# Nanobody design against a BFD-like [2Fe-2S]-binding domain-containing protein

The target was the BFD-like [2Fe-2S]-binding domain-containing protein of Wolinella succinogenes.

Target sequence: MFDPHHRVLDRIVCECGGKTTREAIVIFQNTSLPFRKAKKLVTGCDRVCCRKALEKLFDMSFYGEFDLDEIERLLG

Starting nanobody, numbered sequentially along the chain: QVQLQESGGGLVQAGGSLRLSCAASERTFSILAMGWFRQGPGKEREFAAAINWKGGRTYYADSVKGRFTISRDNDKNTVYLQMNSLKPDDTAVYYCAASRIWLNGSWNIEELYDYWGQGTQVTVSS

This is the structural model for those sequences.
Amino acid sequence: MFDPHHRVLDRIVCECGGKTTREAIVIFQNTSLPFRKAKKLVTGCDRVCCRKALEKLFDMSFYGEFDLDEIERLLG
Amino acid sequence: QVQLQESGGGLVQAGGSLRLSCAASERTFSILAMGWFRQGPGKEREFAAAINWKGGRTYYADSVKGRFTISRDNDKNTVYLQMNSLKPDDTAVYYCAASRIWLNGSWNIEELYDYWGQGTQVTVSS
């Protein structure tokens, strides 16, 4: 279930934008943009870094149900 | 940022009703969930009720289910807690809380709520 103290939440999800996983969740839940554009709000760039993790996080954010261990695994 | 102001607390006889209100003073953040917590004398603060702002889905602690109803008025940025069939055990300071994220579960975790009101006292006498 959602652990608000999970270490991944404070981890930077992509060096481009400097956003944490926690900040990315807030961004994804507060936008109506499709993933490709919403990702740019998090990363600030067009690179494909961390795409798998961010795409999964975007889907989880839409449903309000998170597997933070899976996100951590995808971030490597 | 968001400031939360509770109102509607007071003294009420057992079996009676009260309606609490919580108004958000500003629109600087997207609030996706709001909830009520309560802290009785000598007890730890506990979850009472929550509402998902967009979907309107509601959640209740077992101790209040069937007696309390949470609702919202988006035009006024306000959430309400209608409390019916009140019991002395409902005596507590009631806190309004708000979150920038929402979860489809785990609503009873205080650390998910970013903003908190000052609390309003509800006292239920025999």

All structures and binding outcomes here are computational predictions, and none was measured.

## 1. Trp102Leu

Trp102, in CDR3 of the nanobody, lay against target Tyr63 and Gly64, and its backbone hydrogen-bonded to target Gln29. Replacing it with leucine was predicted to be strongly deleterious, so the starting design remained the template. The mutant could not be placed reliably on the target. Leucine is hydrophobic but lacks the broad, flat indole ring, which may have helped seat the loop.

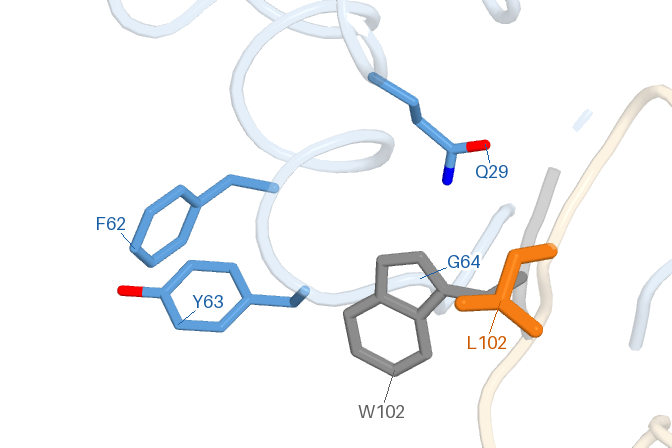
Trp102Leu near target Gln29, Phe62, Tyr63 and Gly64, with the old side chain in gray, the new one in orange and target residues in blue. Here and below, any dashes link polar atoms that lie close in one sampled model; some don't hold up in repeat predictions, and the text doesn't count them.

## 2. Ser106Gly and Ile109Glu

In CDR3, Ser106 grazed target Met1 and Phe2, while Ile109 rested on target Pro4. The double mutant was inferior by the score and was dropped. Its position on the target was uncertain, leaving no contacts to interpret. Glycine may have loosened the loop, or glutamate may have been a poor match for these nonpolar target side chains.

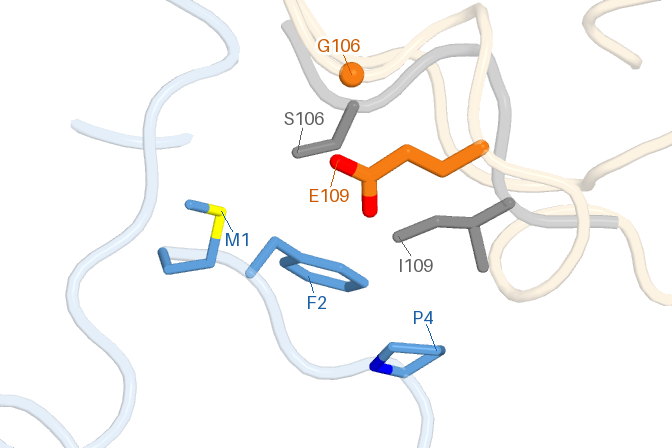
Ser106Gly and Ile109Glu with target Met1, Phe2 and Pro4.

## 3. Leu103Val and Ser106Gln

Leu103 of CDR3 sat against target Phe2 and Phe66, and Ser106 only brushed target Met1 and Phe2. Together the mutations were predicted to be beneficial, and this mutant became the template.

Val103 retained both phenylalanine contacts. Gln106 lay against Met1 and Phe2 and hydrogen-bonded to the Phe2 backbone, which its longer side chain could reach. That plausibly contributed, although neither mutation was tested alone. The gain came despite the loss of packing between nanobody Asn104 and target Glu65, and between nanobody Ile109 and target Pro4.

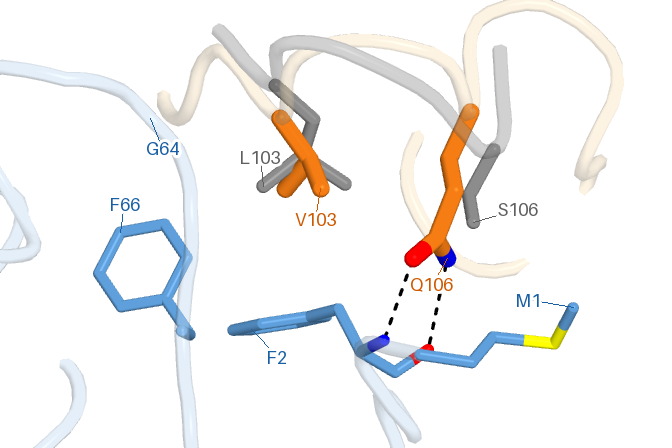
Leu103Val and Ser106Gln with target Met1, Phe2, Gly64 and Phe66.

## 4. Leu32Ile

Leu32, in CDR1, leaned on target Gln29. Isoleucine here was superior by the score and was carried into the template. Ile32 made only light contact with target Gln29 and Asn30, so the contacts did not explain the improvement. Its branching close to the backbone may have suited the shape of CDR1.

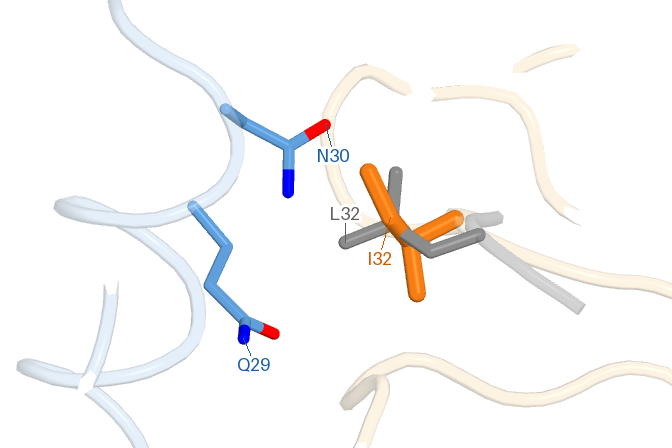
Leu32Ile beside target Gln29 and Asn30.

## 5. Ile101Thr and Leu112Phe

Both residues made hydrophobic contacts from CDR3: Ile101 with Ile25 and Val26 on a target helix, and Leu112 with target Phe2 and Pro4. The pair of mutations proved far inferior by the score, and the template was kept.

Thr101 and Phe112 touched the same partners as before. Nanobody Arg100 even gained a backbone hydrogen bond to target Asn30 and no longer sat close to the like charge of target Arg22. The contacts therefore gave no clear explanation. A hydroxyl against a nonpolar patch, or a rigid ring in place of leucine, could have been costly.

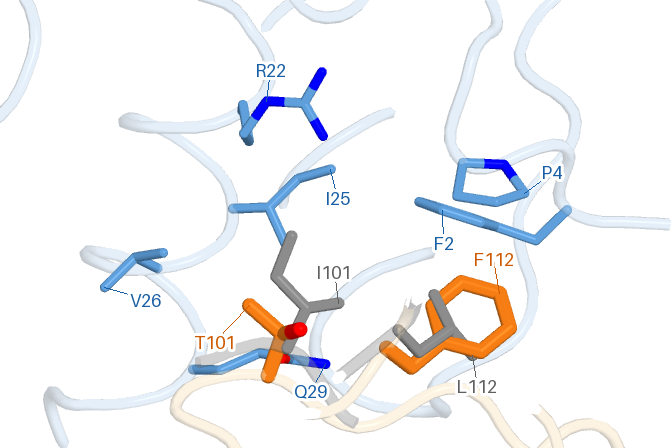
Ile101Thr and Leu112Phe with target Phe2, Pro4, Arg22, Ile25, Val26 and Gln29.

## 6. Phe29Trp and Ile31Arg

In CDR1, Phe29 had no consistent contact with the target, and Ile31 just reached target Asn30. The prediction for this mutant was deleterious, and it was set aside. Trp29 also stayed off the target, while Arg31 merely skimmed target Gln29 and Asn30. Nanobody Arg100 was again no longer close to target Arg22. Nothing in these contacts accounted for the decline, though the larger side chains may have disturbed CDR1.

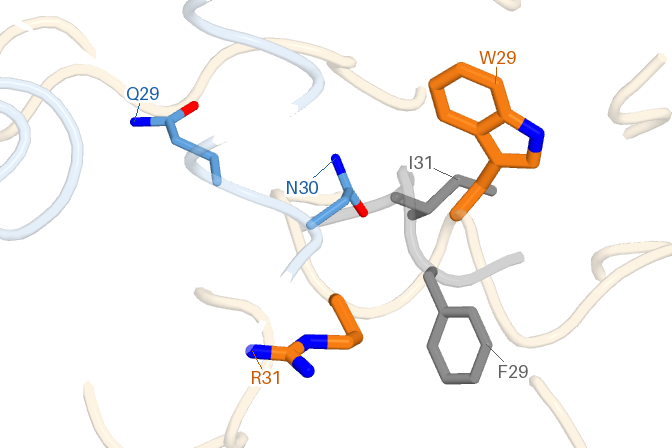
Phe29Trp and Ile31Arg near target Gln29 and Asn30, with the old binder overlaid on the new pose.

## 7. Ile101Met and Leu112Met

Methionine replaced both Ile101, which touched target Ile25 and Val26, and Leu112, which touched target Phe2 and Pro4. By the score, the result was inferior to the template, which stayed unchanged.

Met101 kept Ile25 but traded Val26 for target Phe2 and Arg22. Met112 retained its partners, while nanobody Glu111 lost contact with Pro4. Methionine is nonpolar but flexible, and it may have fitted these surfaces less snugly than the branched side chains did.

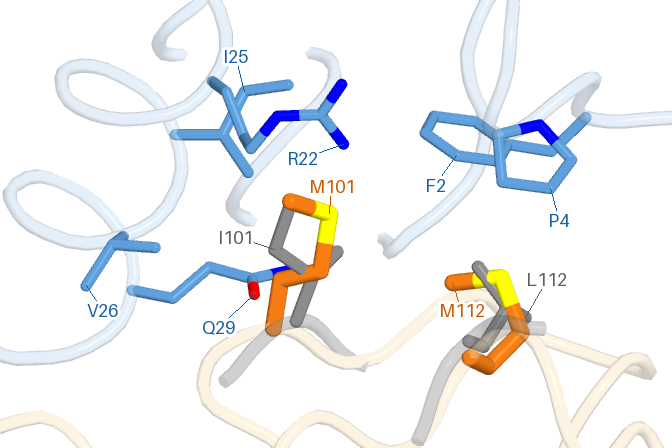
Ile101Met and Leu112Met with target Phe2, Pro4, Arg22, Ile25, Val26 and Gln29.

## 8. Lys54Arg and Ile109Arg

Lys54, in CDR2, lay against target Gln29, and Ile109, in CDR3, had no persistent target contact in this template. Arginine at both positions was predicted to be beneficial, and the mutant took over as the template.

Arg54 rested on target Phe62 and hydrogen-bonded to its backbone. Arg109 similarly rested on target Met1 and bonded to the Phe2 backbone, and nanobody Ile101 gained contact with target Phe66. Arginine combines a long stem that can cover nonpolar surface with a tip that donates hydrogen bonds, which probably suited both sites. The share due to each mutation was unknown.

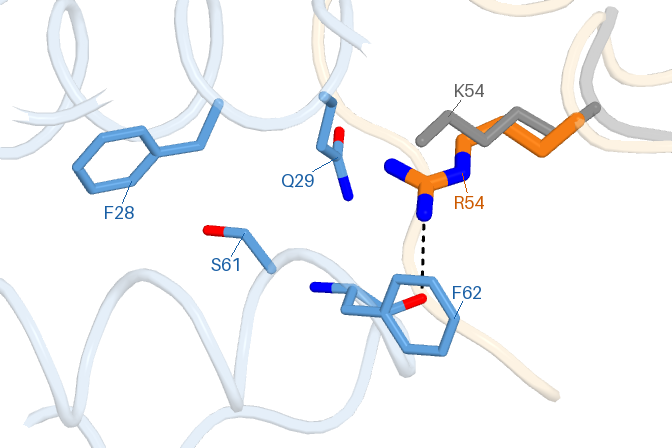
Lys54Arg with target Phe28, Gln29, Ser61 and Phe62.

## 9. Gly55Ser

Gly55 of CDR2 made no lasting contact with the target. The change to serine was predicted to be neutral and was not adopted. Ser55 did not engage the target either, suggesting that the position had room for a small side chain but nothing for it to bind.

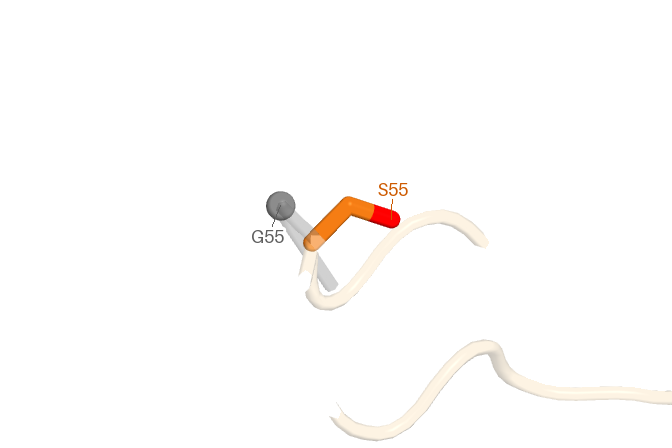
Gly55Ser, with no target residue close enough to be drawn.

## 10. Arg100Ala and Arg109Gly

Arg100, in CDR3, lightly touched target Arg22, Val26 and Gln29. Arg109 lay along target Met1 and hydrogen-bonded to the Phe2 backbone. Removing both arginines was predicted to be strongly deleterious, and the template stood.

Ala100 still brushed Val26 and Gln29, but Gly109 lost its hold on the target. Nanobody Leu112 also lost target Pro4, although Ile101 picked up Phe2. A weaker grip on the start of the target chain was a likely cause, but Arg100 may also have supported the shape of CDR3.

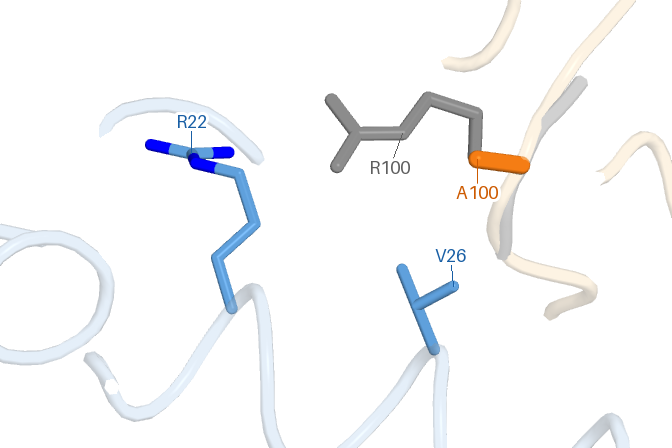
Arg100Ala near target Arg22 and Val26.

## 11. Arg54His and Ile101Asp

Arg54 contacted target Phe62 and bonded to its backbone, while Ile101 sat among target Ile25, Val26 and Phe66. This mutant was far inferior by the score and was discarded. No dependable binding arrangement emerged for it. Aspartate would put a charge into a hydrophobic cluster, at a high cost in lost hydration, and histidine may have been too short to replace arginine. Either could have contributed.

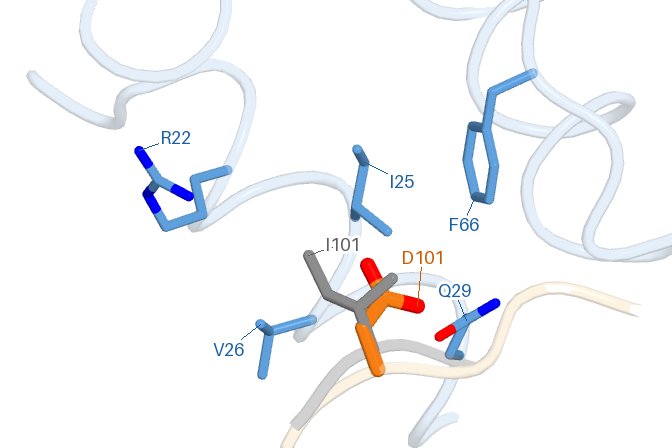
Ile101Asp with target Arg22, Ile25, Val26, Gln29 and Phe66, the mutant being overlaid on the template's pose.

## 12. Val103Asn

Val103 nestled against target Phe2 and Phe66. Asparagine in its place was predicted to be highly deleterious, so valine was retained.

Asn103 kept Phe2 but lost Phe66. Elsewhere, nanobody Ile101 gained target Phe2 and Trp102 gained target Tyr63, while Ile32 lost its contact with target Gln29. Since asparagine is close to valine in size, this single mutation suggested that the aromatic pair called for a nonpolar partner.

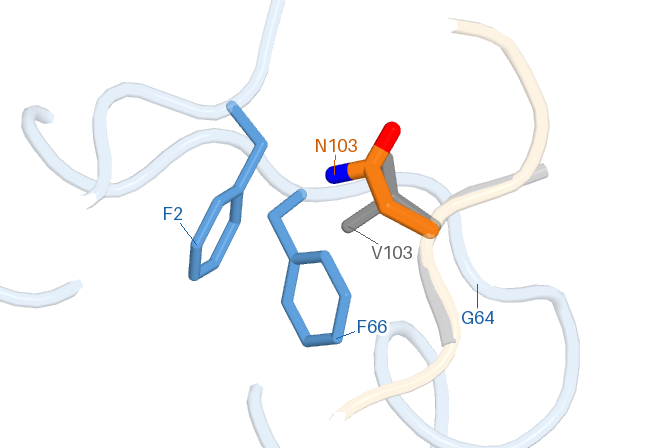
Val103Asn with target Phe2, Gly64 and Phe66.

## 13. Trp102Asn

In this template, the only steady target contact of Trp102 was its backbone hydrogen bond to Gln29. The asparagine mutant scored as far inferior and was not kept.

The backbone bond survived, but nanobody Ile101 lost target Val26 and Asn104 lost its hydrogen bond to target Glu65. A new bond from nanobody Arg54 to the backbone of target Thr31 did not compensate. Together with the leucine result, this suggested that the indole helped position the neighboring CDR3 residues.

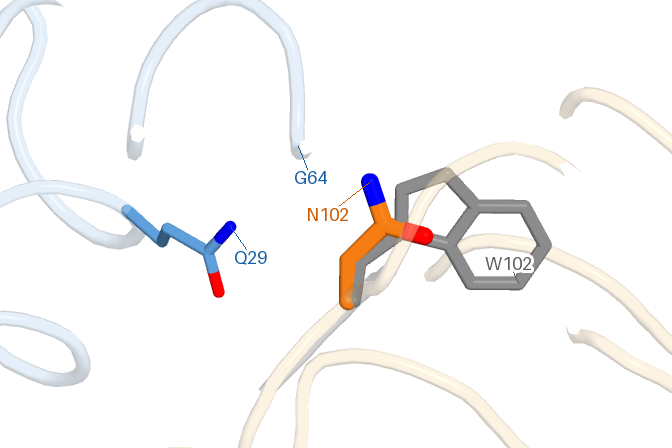
Trp102Asn near target Gln29 and Gly64.

## 14. Arg100Asp and Val103Ile

Arg100 made glancing contact with target Arg22, Val26 and Gln29, and Val103 touched target Phe2 and Phe66. The combination was predicted to be deleterious, leaving the template as it was.

Asp100 grazed Val26 and Gln29 but formed no salt bridge with Arg22. Ile103 kept both phenylalanines, while nanobody Ile101 lost Phe66. The extra carbon of isoleucine may have crowded its neighbor, though the charge reversal could equally have been responsible.

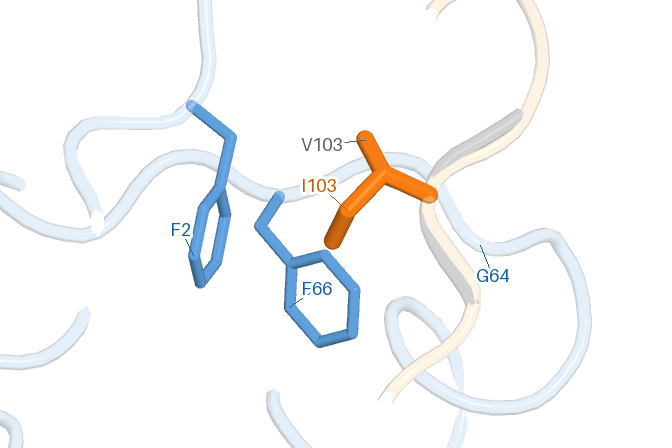
Val103Ile with target Phe2, Gly64 and Phe66.

## 15. Arg54Ser and Trp102Phe

Arg54 engaged target Phe62 through packing and a bond to its backbone, and the Trp102 backbone bonded to target Gln29. The score placed this mutant as inferior, and the template was retained.

Phe102 preserved the backbone bond, but Ser54 no longer reached the target, which may explain part of the loss. The decline was milder than with leucine or asparagine at 102, hinting that a smaller aromatic ring could partly stand in for tryptophan.

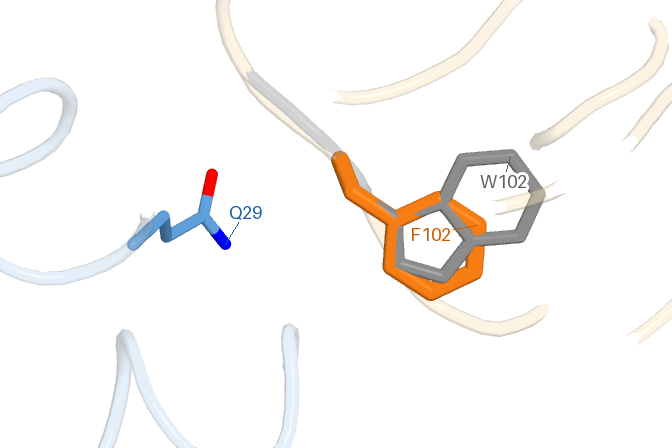
Trp102Phe beside target Gln29.

## 16. Gln106Asn

Gln106 lay against target Met1 and hydrogen-bonded to the Phe2 backbone. Shortening it to asparagine was predicted to be deleterious, so glutamine stayed. Asn106 only skimmed Met1 and Phe2 and lacked the hydrogen bond. Both residues carry an amide, so reach was the likely difference.

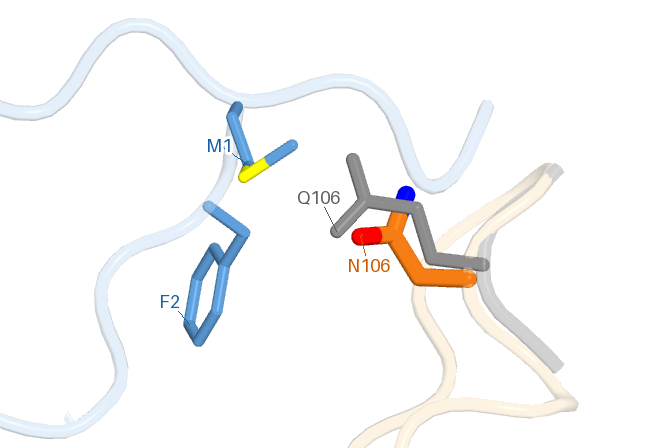
Gln106Asn with target Met1 and Phe2.

## Final design and what the target favors

The best design was the template from mutant 8, carrying Leu32Ile, Lys54Arg, Leu103Val, Ser106Gln and Ile109Arg. It was far superior to the starting nanobody by the score, and its interface was predicted with confidence.

Final sequence: QVQLQESGGGLVQAGGSLRLSCAASERTFSIIAMGWFRQGPGKEREFAAAINWRGGRTYYADSVKGRFTISRDNDKNTVYLQMNSLKPDDTAVYYCAASRIWVNGQWNREELYDYWGQGTQVTVSS

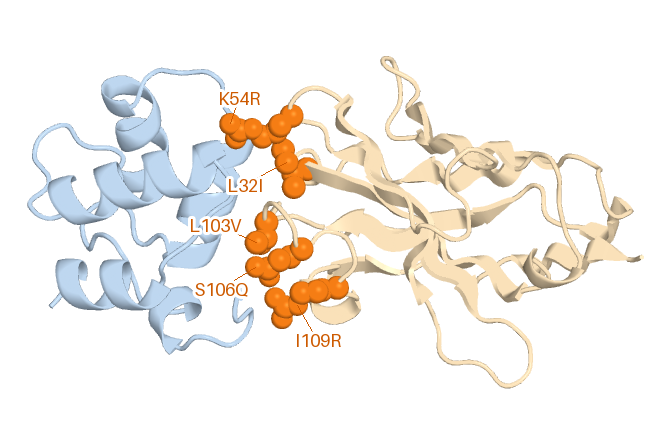
The whole final complex, with the target in pale blue, the nanobody in pale orange and the side chains that differ from the start as orange spheres.

The predictions favored a hydrophobic core supplied by CDR3. Nanobody Ile101 covered target Ile25, Val26 and Phe66, Val103 met Phe2 and Phe66, and Leu112 met Phe2 and Pro4. Branched aliphatic side chains suited these positions. Tryptophan was preferred at 102, apparently to support the loop in which Asn104 hydrogen-bonded to target Gly64 and Glu65.

Around that core, the predictions favored long side chains able to lie on nonpolar surface and donate hydrogen bonds to the target backbone. Nanobody Gln106 and Arg109 did this at target Met1 and Phe2, and Arg54 did it at target Phe62. In CDR1, isoleucine was preferred to leucine at 32, beside target Gln29.

The clearest changes to avoid, each tested alone, were asparagine at 103, leucine or asparagine at 102, and shortening glutamine to asparagine at 106. Paired mutations also argued, less directly, against polar or charged residues at 101 and against replacing the arginines at 54, 100 and 109 with shorter side chains.